Interviewer: Which surface of the target does the binder cover?

Designer: A patch of helices, strands and loops, with hydrophobic side chains lying among lysines and arginines. The target is an ATP-binding cassette domain-containing protein from Halanaerobiales, possibly just one domain of it, and the binder is a nanobody. All structures and outcomes here are computed, and none is measured in an experiment.

Interviewer: I have the sequences, each numbered sequentially along its chain, with no antibody numbering scheme.

Target: MLIDGNAVEIKNLVKKYPGVEALQGVDINFPAGRITGLIGPNGSGKSTILKSIVGLVKPSRGELLVFGQKLDRRLKEKVAFLPEINHLYKNMKIVQIIDFFQSQFSTFERKRALEILDFMNLKPEMRIKSLSKGMAGRVKLVLTMARNVPLIVMDEPLAGIDPQSRARILEGLINEYDAEKQTIILSTHEVLEAERFFDYVVFLEYGTVKLQGNADDLRSEHGMSIQDLVKEVFI

Starting nanobody: EVQLVESGGGLVQAGGSLRLSCVASGITDDLDFMAWYRQPPGNERDWVATIEGIYEFYADSVKGRFTVSRDNAKNTLYLQMNSLEPEDTATYYCWDPPNDIWGQGTLVTVSS

Structure prediction before any mutation:
Amino acid sequence: MLIDGNAVEIKNLVKKYPGVEALQGVDINFPAGRITGLIGPNGSGKSTILKSIVGLVKPSRGELLVFGQKLDRRLKEKVAFLPEINHLYKNMKIVQIIDFFQSQFSTFERKRALEILDFMNLKPEMRIKSLSKGMAGRVKLVLTMARNVPLIVMDEPLAGIDPQSRARILEGLINEYDAEKQTIILSTHEVLEAERFFDYVVFLEYGTVKLQGNADDLRSEHGMSIQDLVKEVFI
Amino acid sequence: EVQLVESGGGLVQAGGSLRLSCVASGITDDLDFMAWYRQPPGNERDWVATIEGIYEFYADSVKGRFTVSRDNAKNTLYLQMNSLEPEDTATYYCWDPPNDIWGQGTLVTVSS
């Protein structure tokens, strides 16, 4: 199936928490079949947007459509997101958490999970509690990319990972990604080695969109890299 | 500080139903990520069900019989247990994974 148009459409989306307006009426279109970078400093609303897309957070106002449809329980079949694995699975081996995810998601492909795990230089026998933060991040990516779904959402997937490993993880993401059938949205506050993989970017600060567009067009229009543009947009 | 208190346990005949409640206090956010576990007599705690955002996940042993739900206005997590079997006998606990807080448990006994 060819993906066309927008995978996610957000119109005037507001999210309020006690004492703070995390999203202040944002408008964002996430193009289908593309890798989109959601870029901004910590506290800019990135996590709130991503959690809203995947149905973990309910917006206060506005519209949010995933592949043209309002959020419902069937979103589990359409979206994969980075799981929380610290406390829930700390006594498991990696292979056990893989088997657990296979039991919970019909879209989870065990063989693919093991192949990606090998690429990430991790062994199925390793225990979750013995992993570094960077290694735990790689496990989260394995569990996410092993899902055969049209939308993949990642909140700070490269945080706590060394620069060389970030590049390897992004190369692995591209190798496993099917642009004809899949869309990727990932957030980051650092664009270092990631920007060359973004087809589309969204710059977010204080719960508002500062800039968005095709990455190549933005580089051409402003005459600079996305990394340099981050410095100008966020001062 | 988060505190969790389970209730609704008791003695029930096989084939019967119970609804467990877990009331949360000290929560500043919605009950977005909560879980039910159970500990059969003499055994380790087993996972039963998880609710995360709009998603519900169930252990194979309880699929189709148990339903997890929440009422954020009451800060309460529920476990509706239908078609109970003697193997469901256990102390049932709710868990708040983000804060790693457990309730004290409520005992369910299913007689044949």

Each candidate is compared with the incumbent, the best design so far. What does the change Y55F, in the binder's CDR2, do?

Designer: Predicted affinity stays about level. Y55 hydrogen-bonds to the backbone of target V54 and rests against V54, L56, K76 and F81. Without the hydroxyl, F55 loses that bond and L56 but reaches V79 and F105. Binder I54 also switches its backbone hydrogen bond from target G55 to V54, and binder D29 gains a salt bridge to K15. The gains and losses seem to cancel, so the starting design stays.

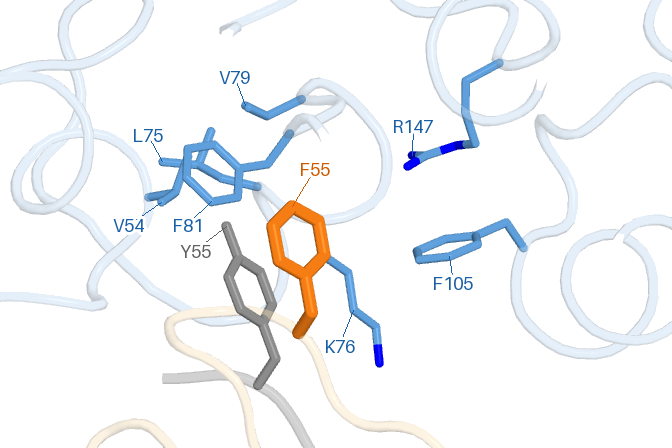
Y55F near target V54, K76, V79, F81 and F105, with the old side chain gray, the new one orange and the target's residues blue. The close-ups each come from a single predicted structure, whose polar contacts are dashed; the discussion ignores those that don't recur across predictions.

Interviewer: What about D30Y, in CDR1?

Designer: It makes no real difference to the prediction. Neither aspartate nor tyrosine keeps a steady contact with the target here. The neighboring binder D29 picks up target Y17, but the change is not kept.

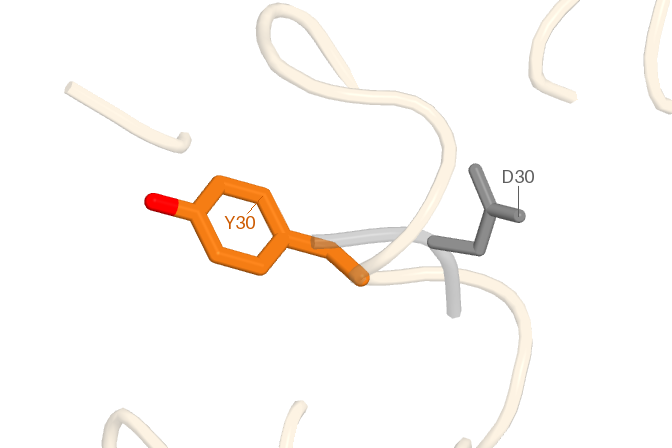
D30Y, with no target residue close enough to be drawn.

Interviewer: And I54Y, in CDR2?

Designer: Another predicted tie. Binder I54 lies against target G55, D72 and L75 and makes a backbone hydrogen bond with G55. Tyrosine keeps all that and adds L71. This pose apparently has room for the ring but gains little from it, and isoleucine stays.

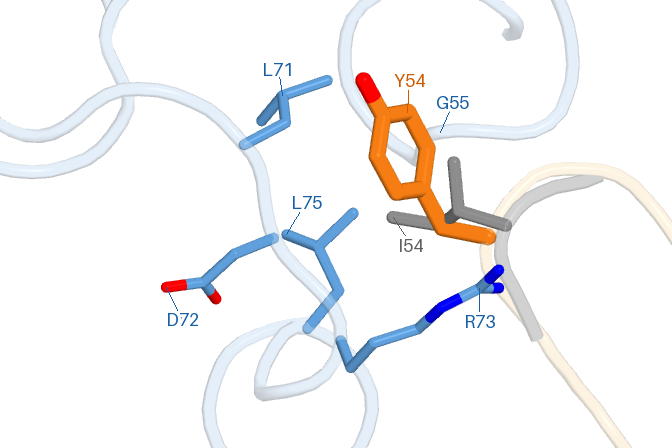
I54Y beside target G55, L71, D72 and L75.

Interviewer: Suppose I54Y comes together with Y55G.

Designer: Predicted affinity decreases sharply. No reliable pose emerges, so there are no new contacts to read. Since I54Y alone is tolerated, the likely cause is the glycine, which removes the ring that sits against target V54 and F81 and makes the loop more flexible.

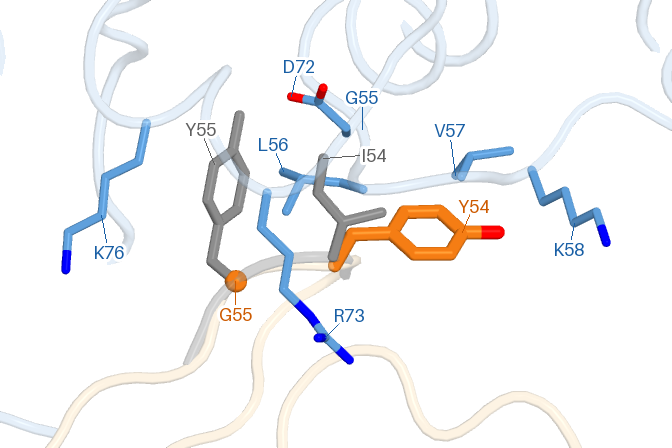
I54Y and Y55G laid onto the earlier design's pose, near target G55, L56, D72 and K76.

Interviewer: How does Y55F fare with P97L, in CDR3?

Designer: It draws level with the incumbent in the prediction. Binder P97 only grazes target H87, whereas leucine packs against it. F55 again gives up the hydroxyl's bond and reaches V79 and F105. The pose shifts, bringing binder F33 onto target E84 and pairing binder I54 with V54 in place of G55. The rearrangement brings no net benefit, and neither change is kept.

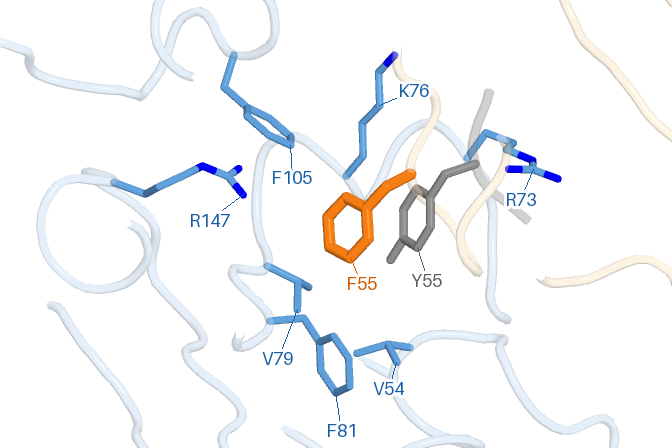
Y55F among target V54, K76, V79, F81 and F105.

Interviewer: What happens with E52P and Y55L, both in CDR2?

Designer: That is a large predicted loss, with no dependable placement of the binder. In the incumbent, E52 rests on target L56 and Y55 on the hydrophobic patch around F81. Proline may distort the loop, and leucine may fill that patch less well than a flat ring, but this pair can't tell us which matters.

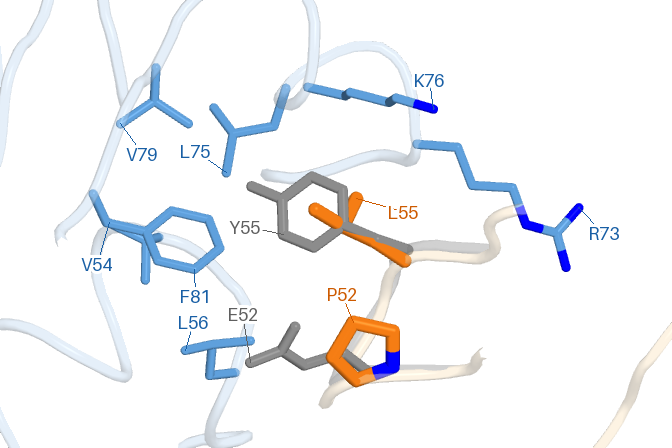
E52P and Y55L laid onto the earlier design's pose, near target V54, L56, K76 and F81.

Interviewer: Take F33Y in CDR1 with G53N in CDR2.

Designer: Predicted affinity is essentially unchanged. Binder F33 only brushes target L88, while Y33 hydrogen-bonds to N86. Binder G53 is scarcely in contact with target G55 and L56, while N53 packs against both and bonds to the L56 backbone. However, binder I54 loses its backbone bond with G55, which may offset the additions. The starting design remains the incumbent.

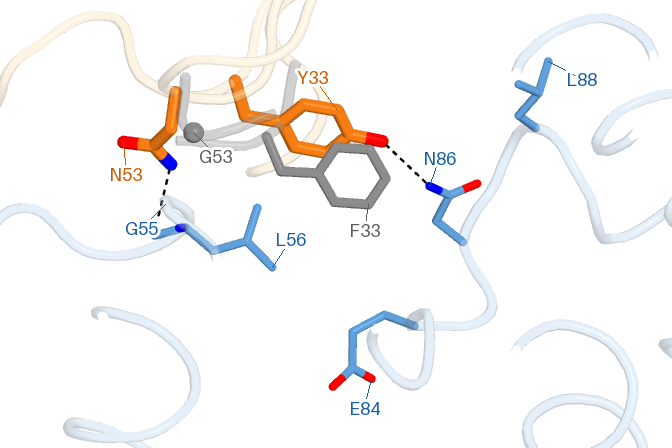
F33Y and G53N with target G55, L56, N86 and L88.

Interviewer: And F57N by itself, in CDR2?

Designer: It comes out far behind in the prediction. Binder F57 lies against target K76, Q104 and F105, and with asparagine the binder finds no convincing pose. A small polar amide probably can't replace the broad nonpolar face of the ring.

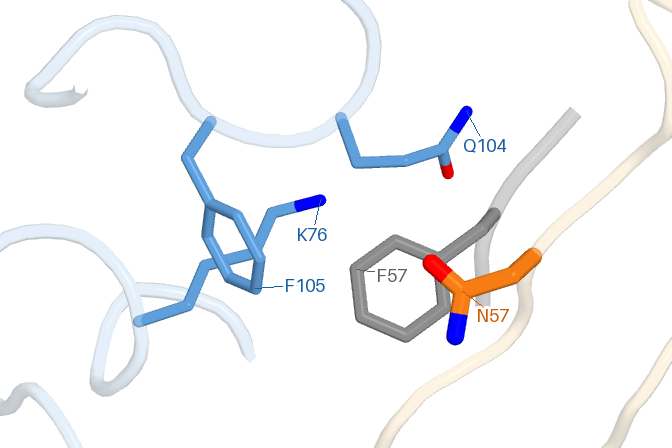
F57N near target K76, Q104 and F105.

Interviewer: What does Y55F do alongside E56D?

Designer: Predicted affinity increases. Binder E56 forms a salt bridge with target R73, and the shorter D56 pairs with both R73 and K76 and packs against them. The pose shifts, with F55 against V54, K76, V79, F81 and F105, and binder I54 bonded backbone to backbone with V54. Y55F alone is neutral, so aspartate seems to make the difference, at least beside F55, perhaps by holding its charge between those basic side chains. This candidate becomes the incumbent.

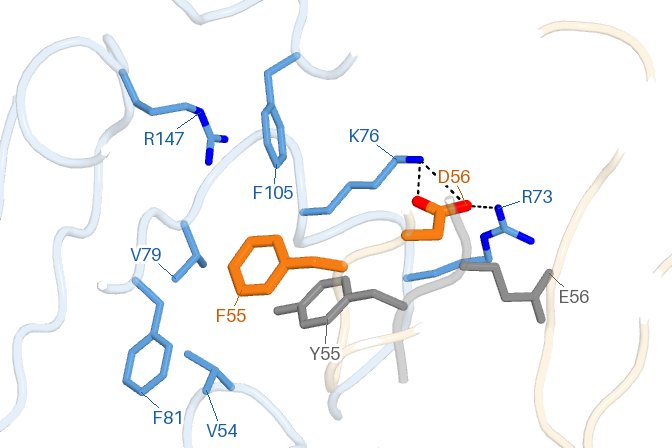
Y55F and E56D with target V54, R73, K76, F81 and F105.

Interviewer: On that background, what about F33Y alone?

Designer: It gives a predicted gain, though the contacts don't explain why. Binder F33 makes only glancing contact with target L56, and Y33 does the same with N86. Meanwhile, binder D30 loses a salt bridge it has with K15 in the incumbent, and E52 loses L56. A hydroxyl may suit the polar surroundings of N86, but the earlier tie alongside G53N suggests that any benefit depends on context. Y33 is carried forward.

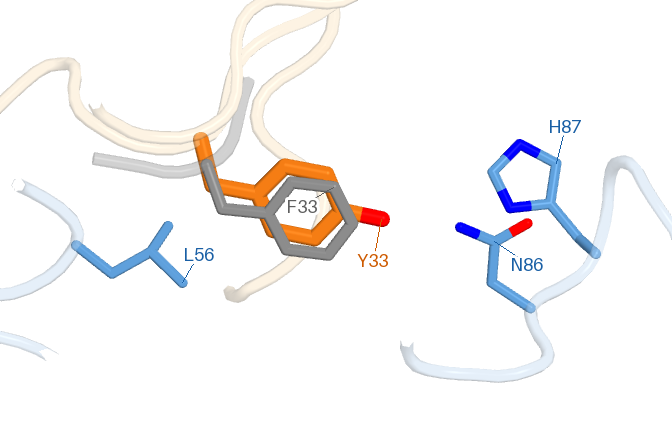
F33Y near target L56, N86 and H87.

Interviewer: How about G53Y with F57Y?

Designer: The prediction puts it well behind, without a trustworthy pose. Binder G53 sits just within reach of target V54, G55, L56 and R73, and F57 now rests on F100, Q104 and F105. Tyrosine could be too bulky at 53, or its hydroxyl unwelcome at 57. Neither change is isolated.

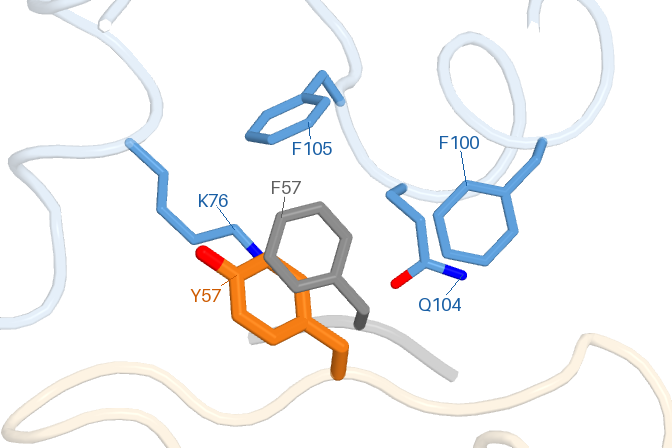
F57Y near target F100, Q104 and F105.

Interviewer: And D56G with F57I?

Designer: Predicted affinity decreases steeply, and no credible complex forms. Glycine removes the carboxylate that pairs with target R73 and K76, while isoleucine puts a branched side chain where a ring meets F100 and F105. Either could account for the result.

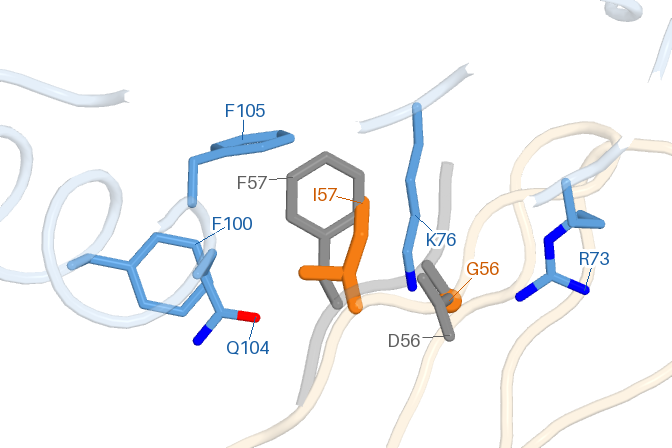
D56G and F57I laid onto the earlier design's pose, near target R73, K76, F100 and F105.

Interviewer: What does F57S do on its own?

Designer: It brings a heavy predicted loss, again with no reliable pose. Serine is presumably too small and polar to cover target F100, Q104 and F105. Together with F57N, this points to the binder's phenylalanine as a main support of the interface.

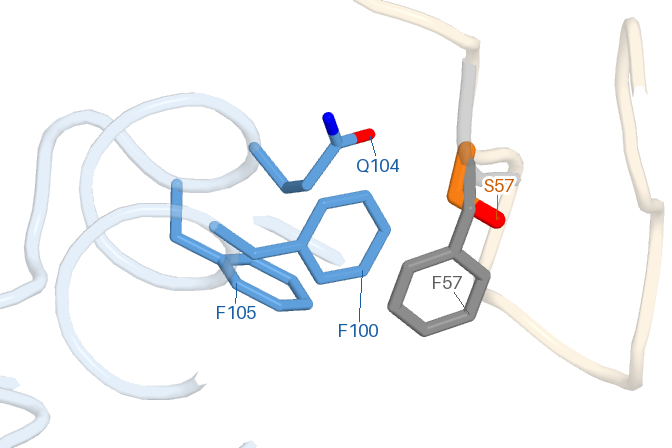
F57S laid onto the earlier design's pose, near target F100, Q104 and F105.

Interviewer: What about D30Y together with D32G, in CDR1?

Designer: This candidate comes out ahead in the prediction. Binder D30 touches target K58, whereas Y30 lies along L56, V57 and K58 and hydrogen-bonds to the G55 backbone. D32 packs against L56, while G32 hardly reaches G55 or L56, and binder E52 regains L56. D30Y alone does nothing for the starting design, so the glycine may give the ring room, or the shifted pose may bring it within reach. The credit belongs to the pair, and both are kept.

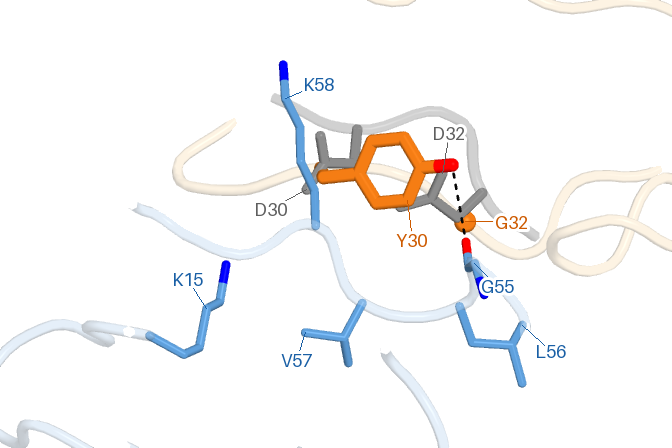
D30Y and D32G beside target G55, L56, V57 and K58.

Interviewer: And I54Y with D56H?

Designer: Predicted affinity decreases greatly, and the binder has no convincing placement. In the incumbent, I54 nestles against target V54, L75, K76 and V79, and D56 pairs with R73 and K76. Histidine lacks the negative charge, which is a plausible cause. But tyrosine's earlier tolerance at 54 comes from a different pose, so it may contribute too.

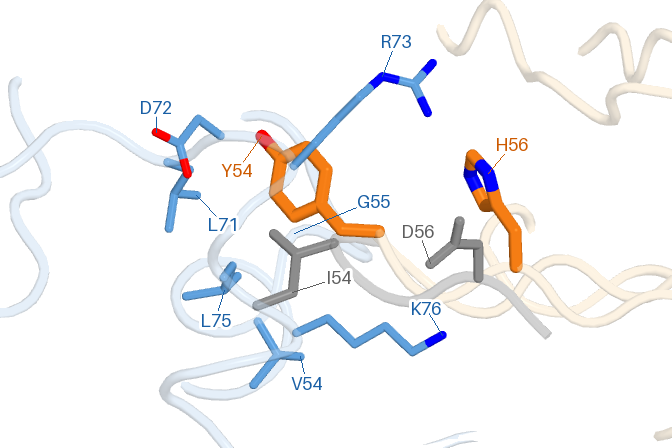
I54Y and D56H near target V54, R73, L75 and K76.

Interviewer: Which design is best overall?

Designer: The one carrying D30Y, D32G, F33Y, Y55F and E56D. It comes out far ahead of the start in the prediction, with a confidently modelled interface, in which Y33 does hydrogen-bond to target N86.

Final nanobody: EVQLVESGGGLVQAGGSLRLSCVASGITDYLGYMAWYRQPPGNERDWVATIEGIFDFYADSVKGRFTVSRDNAKNTLYLQMNSLEPEDTATYYCWDPPNDIWGQGTLVTVSS

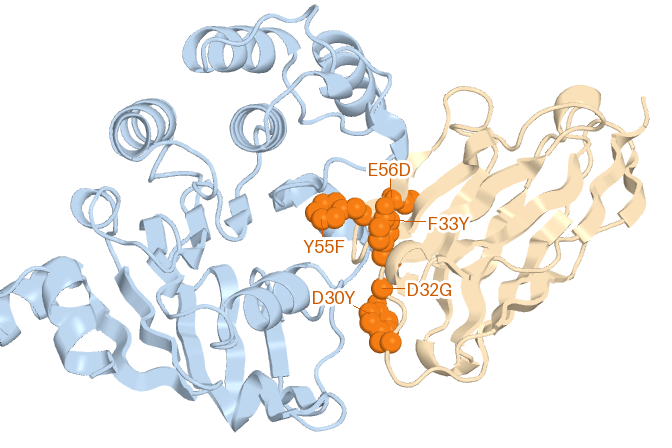
The whole final complex, with the target pale blue, the binder pale orange and the side chains that differ from the start as orange spheres.

Interviewer: So what does this target want from a binder?

Designer: The predictions favor an interface centered on CDR2. That means an aromatic ring at binder 55 against target V54, V79 and F81, aspartate at 56 for R73 and K76, and phenylalanine at 57 against F100, Q104 and F105. Isoleucine at 54 adds hydrophobic packing and a backbone bond to target V54. In CDR1, they favor Y30 with G32 along the target's G55 to K58 loop, and Y33 near N86. Binder W47 on target L88 and F100, and W95 on H87, extend the interface, though neither is varied here.

The clearest thing to avoid is a small polar residue at binder 57. Losing the ring at 55 or the acid at 56 also accompanies large predicted losses, as do proline at 52 and tyrosine at 53, but all of those warnings come from paired changes.